The binder covers a mostly looped surface, with a little helix and strand, on the Mth938 domain-containing protein of Hippocampus comes. The patch mixes aromatic, polar and charged side chains and includes the end of the chain.

Target sequence: MSSPEIVSLSWGRMAVKGAPSPYKDCKVWPGGSRAWDWRETGTEHRPGVQVADVQEVLDKGVDLLLIGRGMNMALQVPPSTVERVTATGVQVRVLQTEAAVAEYNRLARGGANVGGVFHSTC

The binder is a nanobody, numbered sequentially rather than by an antibody scheme, and starts as: EVQLVESGGGLVQPGGSLRLSCAASDYTGIIFAMGWYRQAPGKGREFVAAIIRDGSTYYADSVKGRFTISRDNSKNTVYLQMNSLRAEDTAVYYCAAELEDDPADLYWGQGTQVTVSS

Co-folded model of the target and the binder:
């Protein structure tokens, strides 16, 4: 299973190859994607991303997790979340969402076992 | 749920100006950001501008230098000042809100029509 390309990003809209419709926020992994709905986990911009938000992607067995923390980086990513993920052997990169998508696509095109969660608004 | 009420749309000649308003009400929780999107006939929704709680603003490249988003903190109201209007700015303009804890979808207003024609 290959990591699907994120074929477009604009403020509030992300299109992922193979997805039937665009997302506002999304999770991607080798072979799939879906909407990232913060109400499933109780996540807010602060204190930010929880392990529960990324667990579905981790369960796919990725080697590298990209976190796009918003177009203006307003979504916080606590160090404790990063530490808990890296403790499982998964490398984590936290970036502004345009940069995160560019890096994700570069890695995916290169055949890396990469997944991510991306916030396309603030 | 948040309720968003837009106003200020209308018909204007090229080069003219309009000011759109959007008032937020009937919400619980904290509005993190408010913004404007537009949809021209036969096209998809397009981001225009946003302002977040800390006052930072963001604009689509197509409107930079012509449009200004601002906020009246006392009324939970955002404004879009649209100057130097062009025919391609013709669209229904929608206000949107992003709550701190509701990231799956934006909350939308009903839209207000802006028509730029001579």
């Amino acid at each position: 299973m290959s990591s699907p390309e994120i074929v477009s990003l604009s403020w509030g809209r992300m299109a992922v190859k193979g997805a039937p419709s665009p997302y506002k926020d999304c999770k991607v992994w080798p072979g799939g994607s879906r909407a990232w709905d913060w109400r499933e986990t109780g996540t807010e911009h602060r204190p930010g991303v929880q392990v529960a938000d990324v667990q579905e992607v981790l369960d796919k067995g990725v080697d590298l997790l990209l976190i796009g923390r918003g177009m203006n980086m307003a979504l916080q990513v606590p160090p404790s979340t990063v530490e808990r993920v890296t403790a499982t052997g998964v490398q984590v990169r936290v970036l502004q969402t345009e940069a995160a998508v560019a890096e994700y696509n570069r890695l995916a095109r290169g055949g890396a076992n990469v997944g991510g969660v991306f916030h396309s608004t603030c | 749920e948040v309720q968003l009420v837009e106003s200020g749309g209308g018909l204007v000649q090229p080069g003219g100006s309009l000011r759109l308003s959007c008032a937020a009400s009937d919400y619980t929780g904290i509005i993190f950001a408010m913004g404007w999107y537009r949809q021209a006939p036969g096209k998809g929704r397009e981001f225009v501008a946003a302002i977040i709680r800390d006052g930072s603003t963001y604009y689509a490249d197509s409107v930079k230098g012509r449009f200004t988003i601002s906020r009246d903190n006392s009324k939970n109201t955002v404004y879009l000042q649209m100057n130097s209007l062009r025919a391609e700015d013709t669209a229904v303009y929608y206000c949107a809100a992003e709550l701190e804890d509701d990231p799956a979808d934006l909350y939308w207003g009903q839209g207000t029509q802006v028509t730029v024609s001579s």

All structures and binding changes here are computed predictions, not measurements. Each mutant is built on and compared with the template, the best design so far.

Initially, the binder's Tyr37, Phe47 and Ala50 surround the target's Trp11, while its CDR3 loop reaches the target's Lys24, Asp37, His45, His119 and Thr121.

Q: What does L106F do in CDR3?

A: The mutant ranks worse. Leucine rests against the target's Lys24, but phenylalanine yields no reliable pose. The rigid ring may fit poorly there.

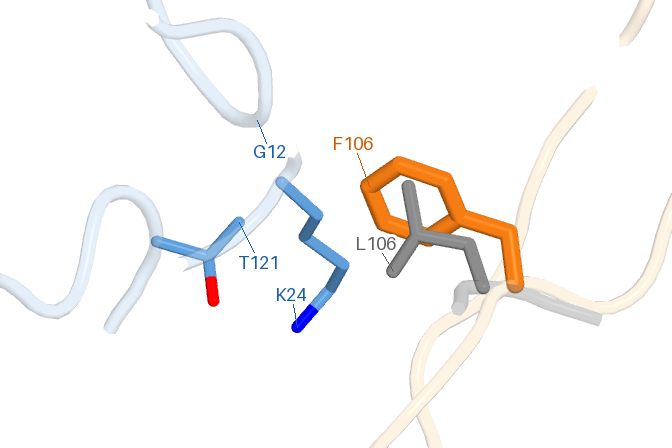
L106F near the target's Gly12, Lys24 and Thr121, with the old side chain gray, the new one orange and target residues blue. Throughout, dashed lines are the polar contacts of just the one model drawn; a bond that most other predictions lack is treated as absent in the text.

Q: How does F32Y/E98K, in CDR1 and CDR3, fare?

A: Predicted affinity decreases sharply. Phe32 touches the target's His45, Ala74 and Cys122, and the binder's Glu98 hydrogen-bonds to His45, His119 and Thr121. The mutant cannot be placed confidently. Charge reversal is a suspect, but the edits are not separated.

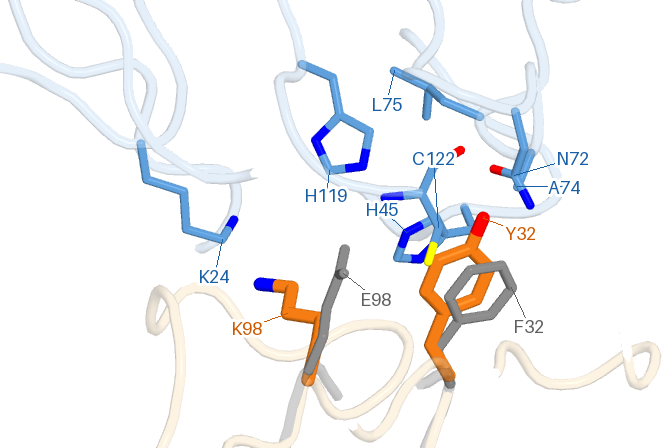
F32Y/E98K laid onto the earlier pose, near the target's His45, Ala74, His119 and Cys122.

Q: What about A50F/D105W?

A: It ranks worse. Ala50 in CDR2 meets the target's Trp11, and Asp105 in CDR3 grazes Lys24. Either large ring could crowd the interface, but the pose is too uncertain to tell.

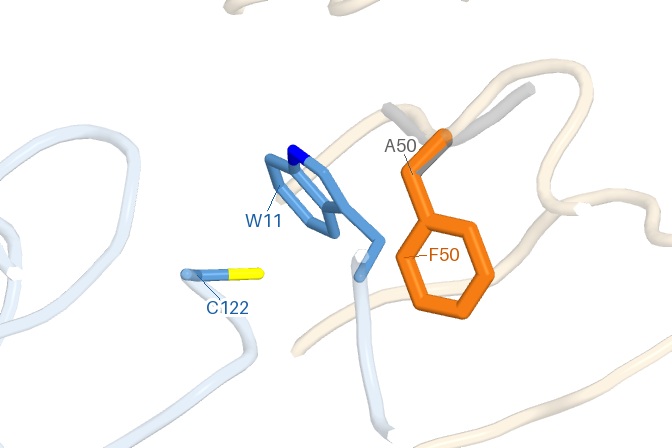
A50F beside the target's Trp11 and Cys122.

Q: What follows from P103Y in CDR3?

A: Predicted affinity decreases. Proline only brushes the target's Lys24, Asp37, Trp38 and Arg39. Tyrosine lies against Trp38 and Arg39, and the residue hydrogen-bonds with Lys24 and the Arg39 backbone. These gains do not explain the result; perhaps proline usefully stiffens the loop.

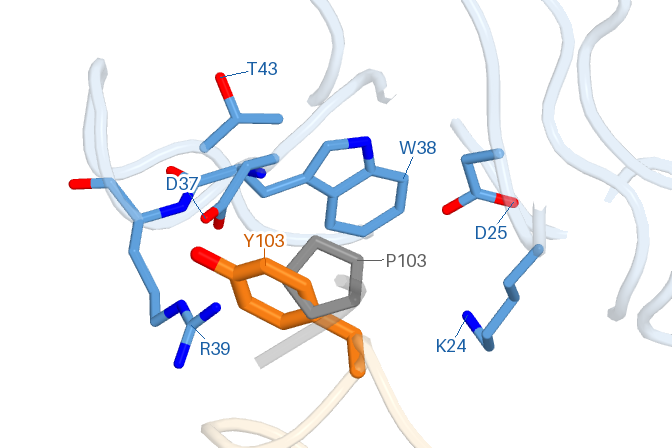
P103Y among the target's Lys24, Asp37, Trp38 and Arg39.

Q: How does E98R compare?

A: It ranks far worse, and no dependable pose emerges. Glutamate accepts hydrogen bonds, whereas arginine is a larger, positive donor, probably ill suited to the target's His45, His119 and Thr121.

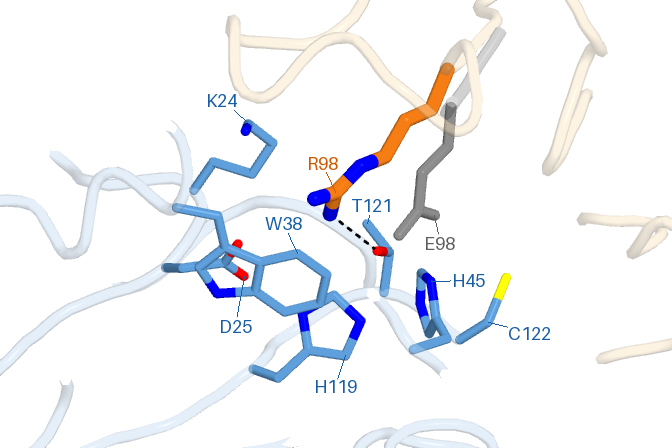
E98R near the target's His45, His119 and Thr121.

Q: What happens with I52T/Y58W in CDR2?

A: Predicted affinity increases, making this the template. Thr52 keeps isoleucine's contact with the target's Cys122. Position 58 leaves Asn72 for Trp11, Met71 and the target's own Glu98, while the binder's Ser56 gains a hydrogen bond to Asn72. Tryptophan's broader ring may cover more surface, though this pair cannot assign credit.

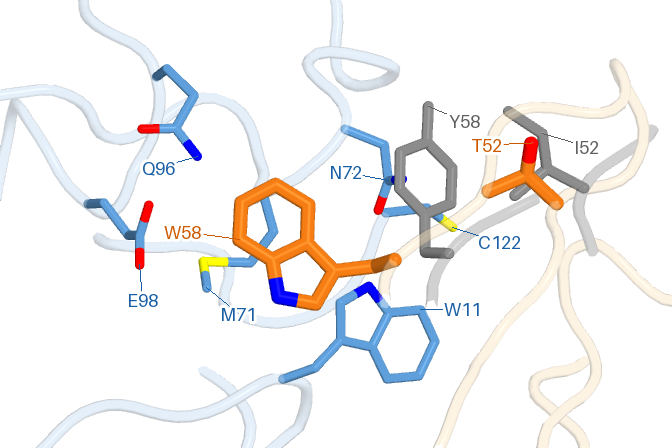
I52T/Y58W with the target's Trp11, Met71, Asn72 and Cys122.

Q: And T52L/W58H at the same positions?

A: This mutant ranks worse. Leu52 still touches the target's Cys122, but the smaller His58 trades tryptophan's partners for Asn72 alone. The binder's Tyr37 also loses a hydrogen bond to the Trp11 backbone.

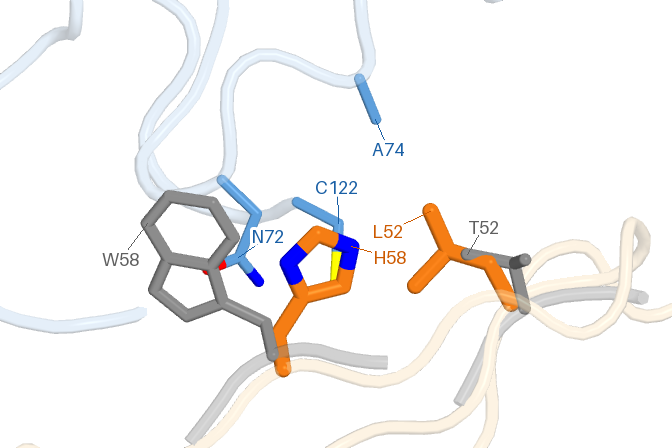
T52L/W58H near the target's Asn72, Ala74 and Cys122, with the old binder laid onto the new pose.

Q: What does P103R/L106G do to CDR3?

A: Predicted affinity decreases. In the template, Pro103 touches the target's Trp38 and bonds through its backbone to Lys24; arginine only skims Lys24 and Arg39. Gly106 loses leucine's Lys24 contact, and the binder shifts. Both edits may loosen the loop.

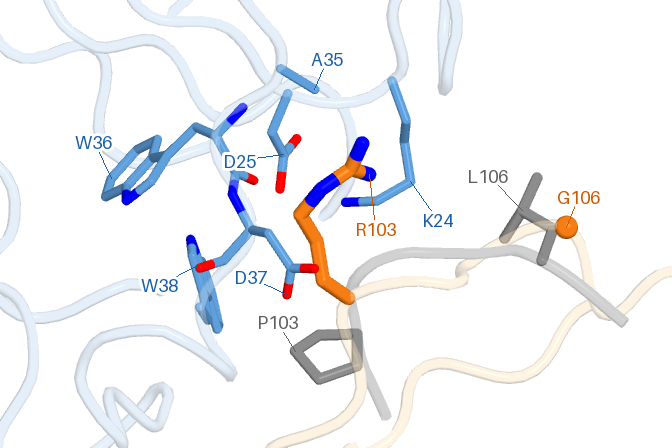
P103R/L106G near the target's Lys24, Asp37 and Trp38.

Q: How does D101R/L106M, also in CDR3, fare?

A: It ranks better and becomes the template. Asp101 has no lasting target contact, whereas arginine lies along the target's Arg39 and Gly42 and forms a salt bridge with Glu44. Met106 adds Gly12 and Thr121 to the Lys24 contact. The pose shifts, bringing Trp58 against Asn72 and Cys122.

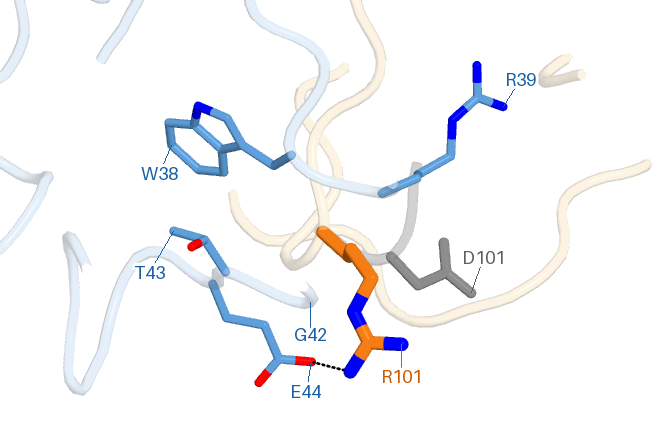
D101R beside the target's Arg39, Gly42 and Glu44.

Q: What if M106L restores the leucine?

A: Predicted affinity is about unchanged, and the template keeps methionine. Leucine holds the target's Lys24 but gives up Gly12 and Thr121. Those extra contacts seem dispensable, pointing to D101R as the source of the previous gain.

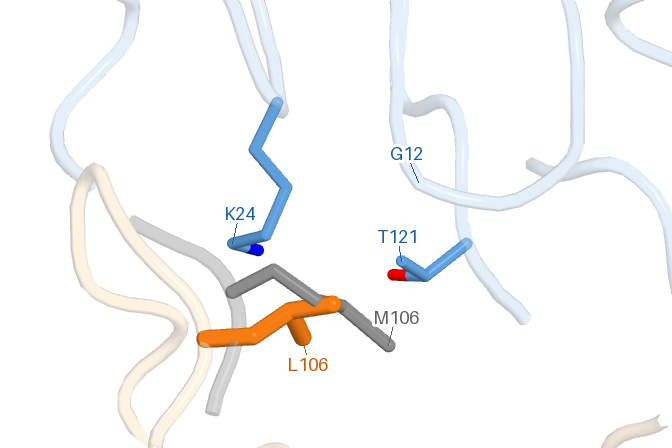
M106L near the target's Gly12, Lys24 and Thr121.

Q: And if W58Y restores the tyrosine?

A: The mutant ranks worse. Tryptophan spans the target's Asn72, Ala74 and Cys122, whereas tyrosine meets Trp11. The binder shifts, and Arg101 loses Arg39 and Gly42. The larger ring may help position the whole interface.

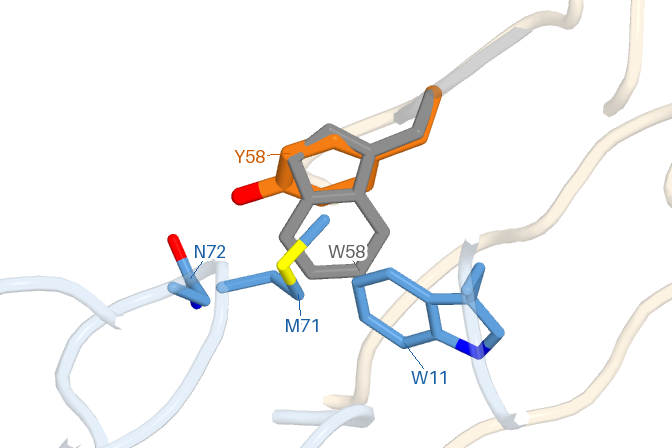
W58Y near the target's Trp11, Met71 and Asn72, with the old binder laid onto the new pose.

Q: What does A33M do in CDR1?

A: Predicted affinity decreases steeply. Alanine just reaches the target's Cys122, and methionine presses against it. Trp58 loses Cys122, while the binder's Glu98 loses His45 and pairs with Lys24. The added bulk seems to displace more valuable contacts.

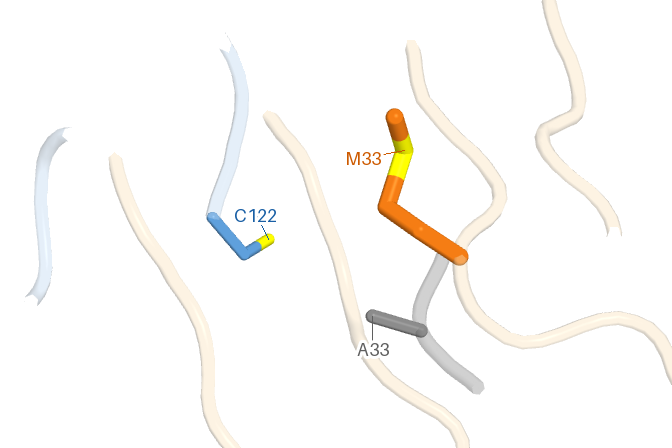
A33M next to the target's Cys122.

Q: What is the effect of E98G?

A: It ranks far worse. The template's glutamate hydrogen-bonds to the target's His45, His119, Thr121 and the Cys122 backbone. Glycine keeps none of these, and the pose moves. With no positive charge introduced, this suggests that glutamate itself matters.

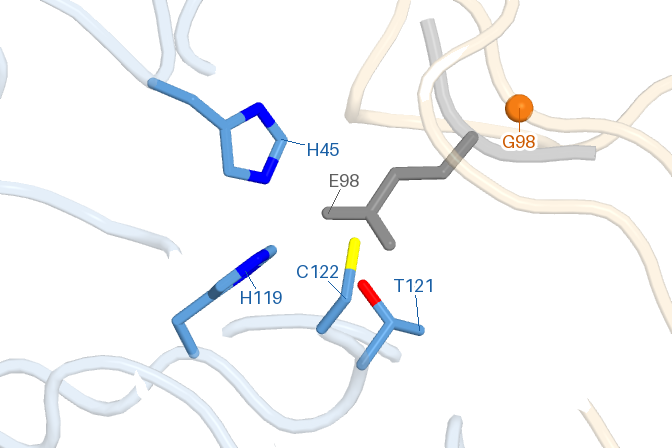
E98G with the target's His45, His119, Thr121 and Cys122.

Q: What about E98T?

A: Predicted affinity decreases. Threonine makes only a glancing contact with the target's Thr121. Although polar, it is uncharged and probably too short to reproduce glutamate's network.

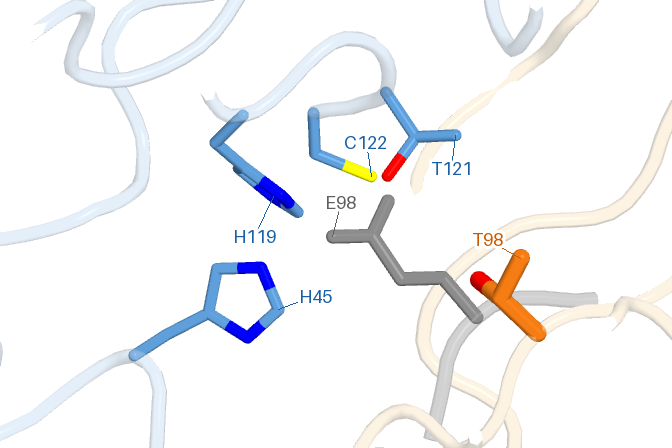
E98T with the target's His45, His119, Thr121 and Cys122.

Q: How does R101I compare?

A: It ranks better and is carried forward as the template. Isoleucine gives up the salt bridge but still touches the target's Arg39, Gly42 and Glu44, and adds Trp38. This site apparently rewards nonpolar contact more than charge pairing, since even charged residues offer carbon-rich flanks.

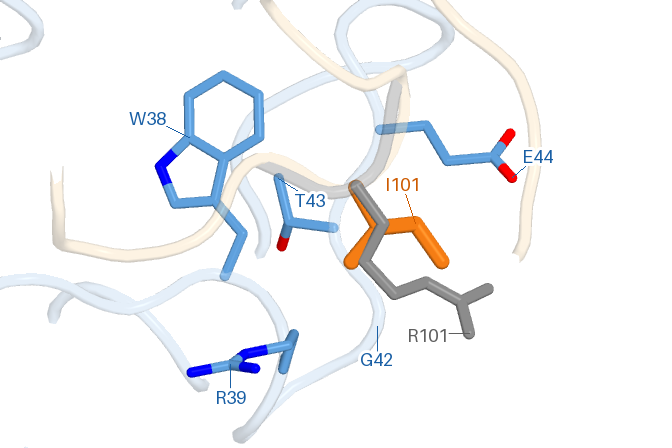
R101I among the target's Trp38, Arg39, Gly42 and Glu44.

Q: What follows from A33M/I101D?

A: Predicted affinity decreases greatly. Met33 touches the target's Trp11 and Cys122, and the binder's Glu98 again loses His45. Asp101 keeps none of isoleucine's contacts, and the pose shifts. Both edits plausibly contribute.

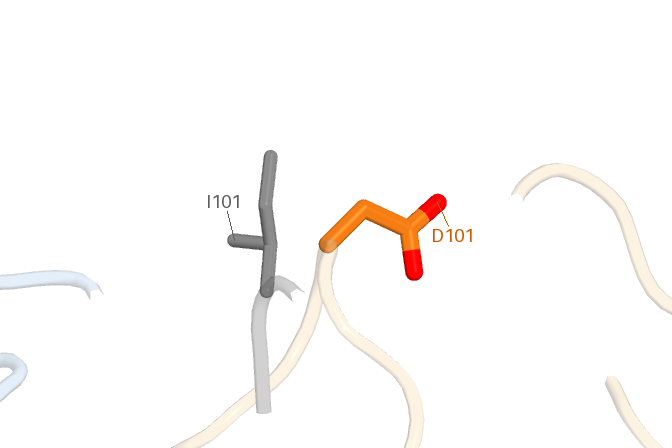
I101D, with the old binder laid onto the new pose and no target residue close enough to draw.

Q: How do the edits W58Y/M106L behave together?

A: The pair ranks far worse. Tyr58 loses the target's Cys122, though it touches Trp11 and hydrogen-bonds to Asn72 and the Met71 backbone. Leu106 retains only Lys24. The binder moves, breaking a backbone bond between its Glu100 and His45. The earlier single edits make W58Y the likelier cause.

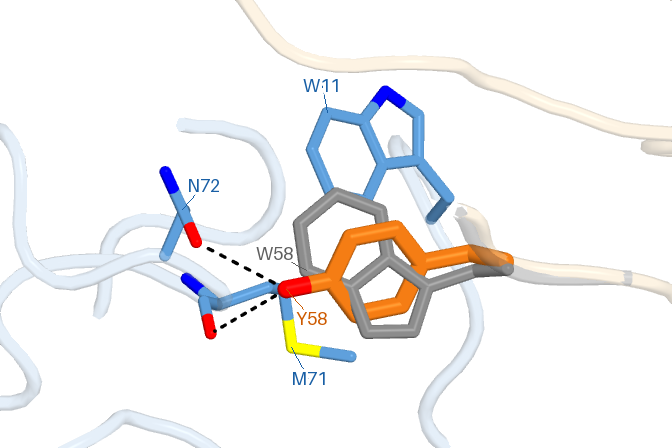
W58Y near the target's Trp11, Met71 and Asn72, with the old binder laid onto the new pose.

Q: What does F32Q/D105E do?

A: Predicted affinity decreases markedly. Gln32 keeps the target's His45 but swaps Ala74 for Cys122, which Trp58 loses. Glu105 forms a salt bridge with Arg39, where aspartate only grazed Lys24. Losing the aromatic ring may outweigh that bridge, but neither edit is tested alone.

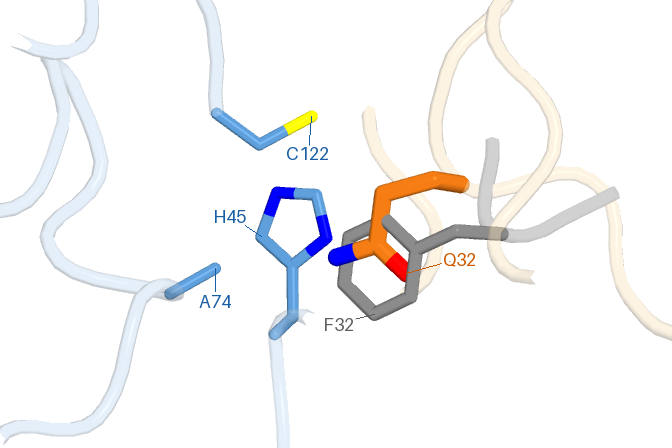
F32Q beside the target's His45, Ala74 and Cys122.

The best design overall carries I52T/Y58W/D101I/L106M. It ranks far better than the start, and its interface is predicted with confidence.

Final sequence: EVQLVESGGGLVQPGGSLRLSCAASDYTGIIFAMGWYRQAPGKGREFVAAITRDGSTWYADSVKGRFTISRDNSKNTVYLQMNSLRAEDTAVYYCAAELEIDPADMYWGQGTQVTVSS

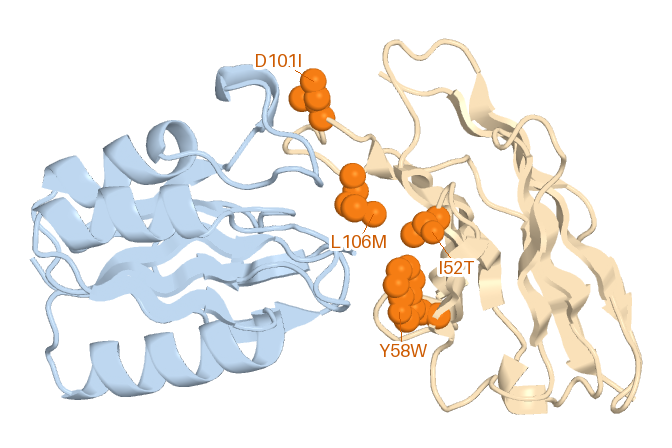
The final complex, with the target pale blue, the binder pale orange and side chains that differ from the start as orange spheres.

For this target, the predictions favor glutamate at binder position 98, hydrogen-bonding to the target's His45, His119, Thr121 and Cys122. They favor tryptophan at 58 against Asn72 and Cys122, and a nonpolar side chain such as isoleucine at 101 against Trp38, Arg39, Gly42 and Glu44. Position 33 does best staying small, proline is preferred at 103, and methionine or leucine serves at 106 beside Lys24.

The modelled interface also uses the binder's Tyr37 and Phe47 against Trp11, Phe32 against His45 and Ala74, the Glu100 backbone against His45, and Asp102 in a salt bridge with Lys24, though none is tested alone. The predictions argue against positive or short side chains at 98, bulk at 33, smaller rings at 58 and phenylalanine at 106. They also warn against accepting a new hydrogen bond or salt bridge without checking which contacts disappear around it.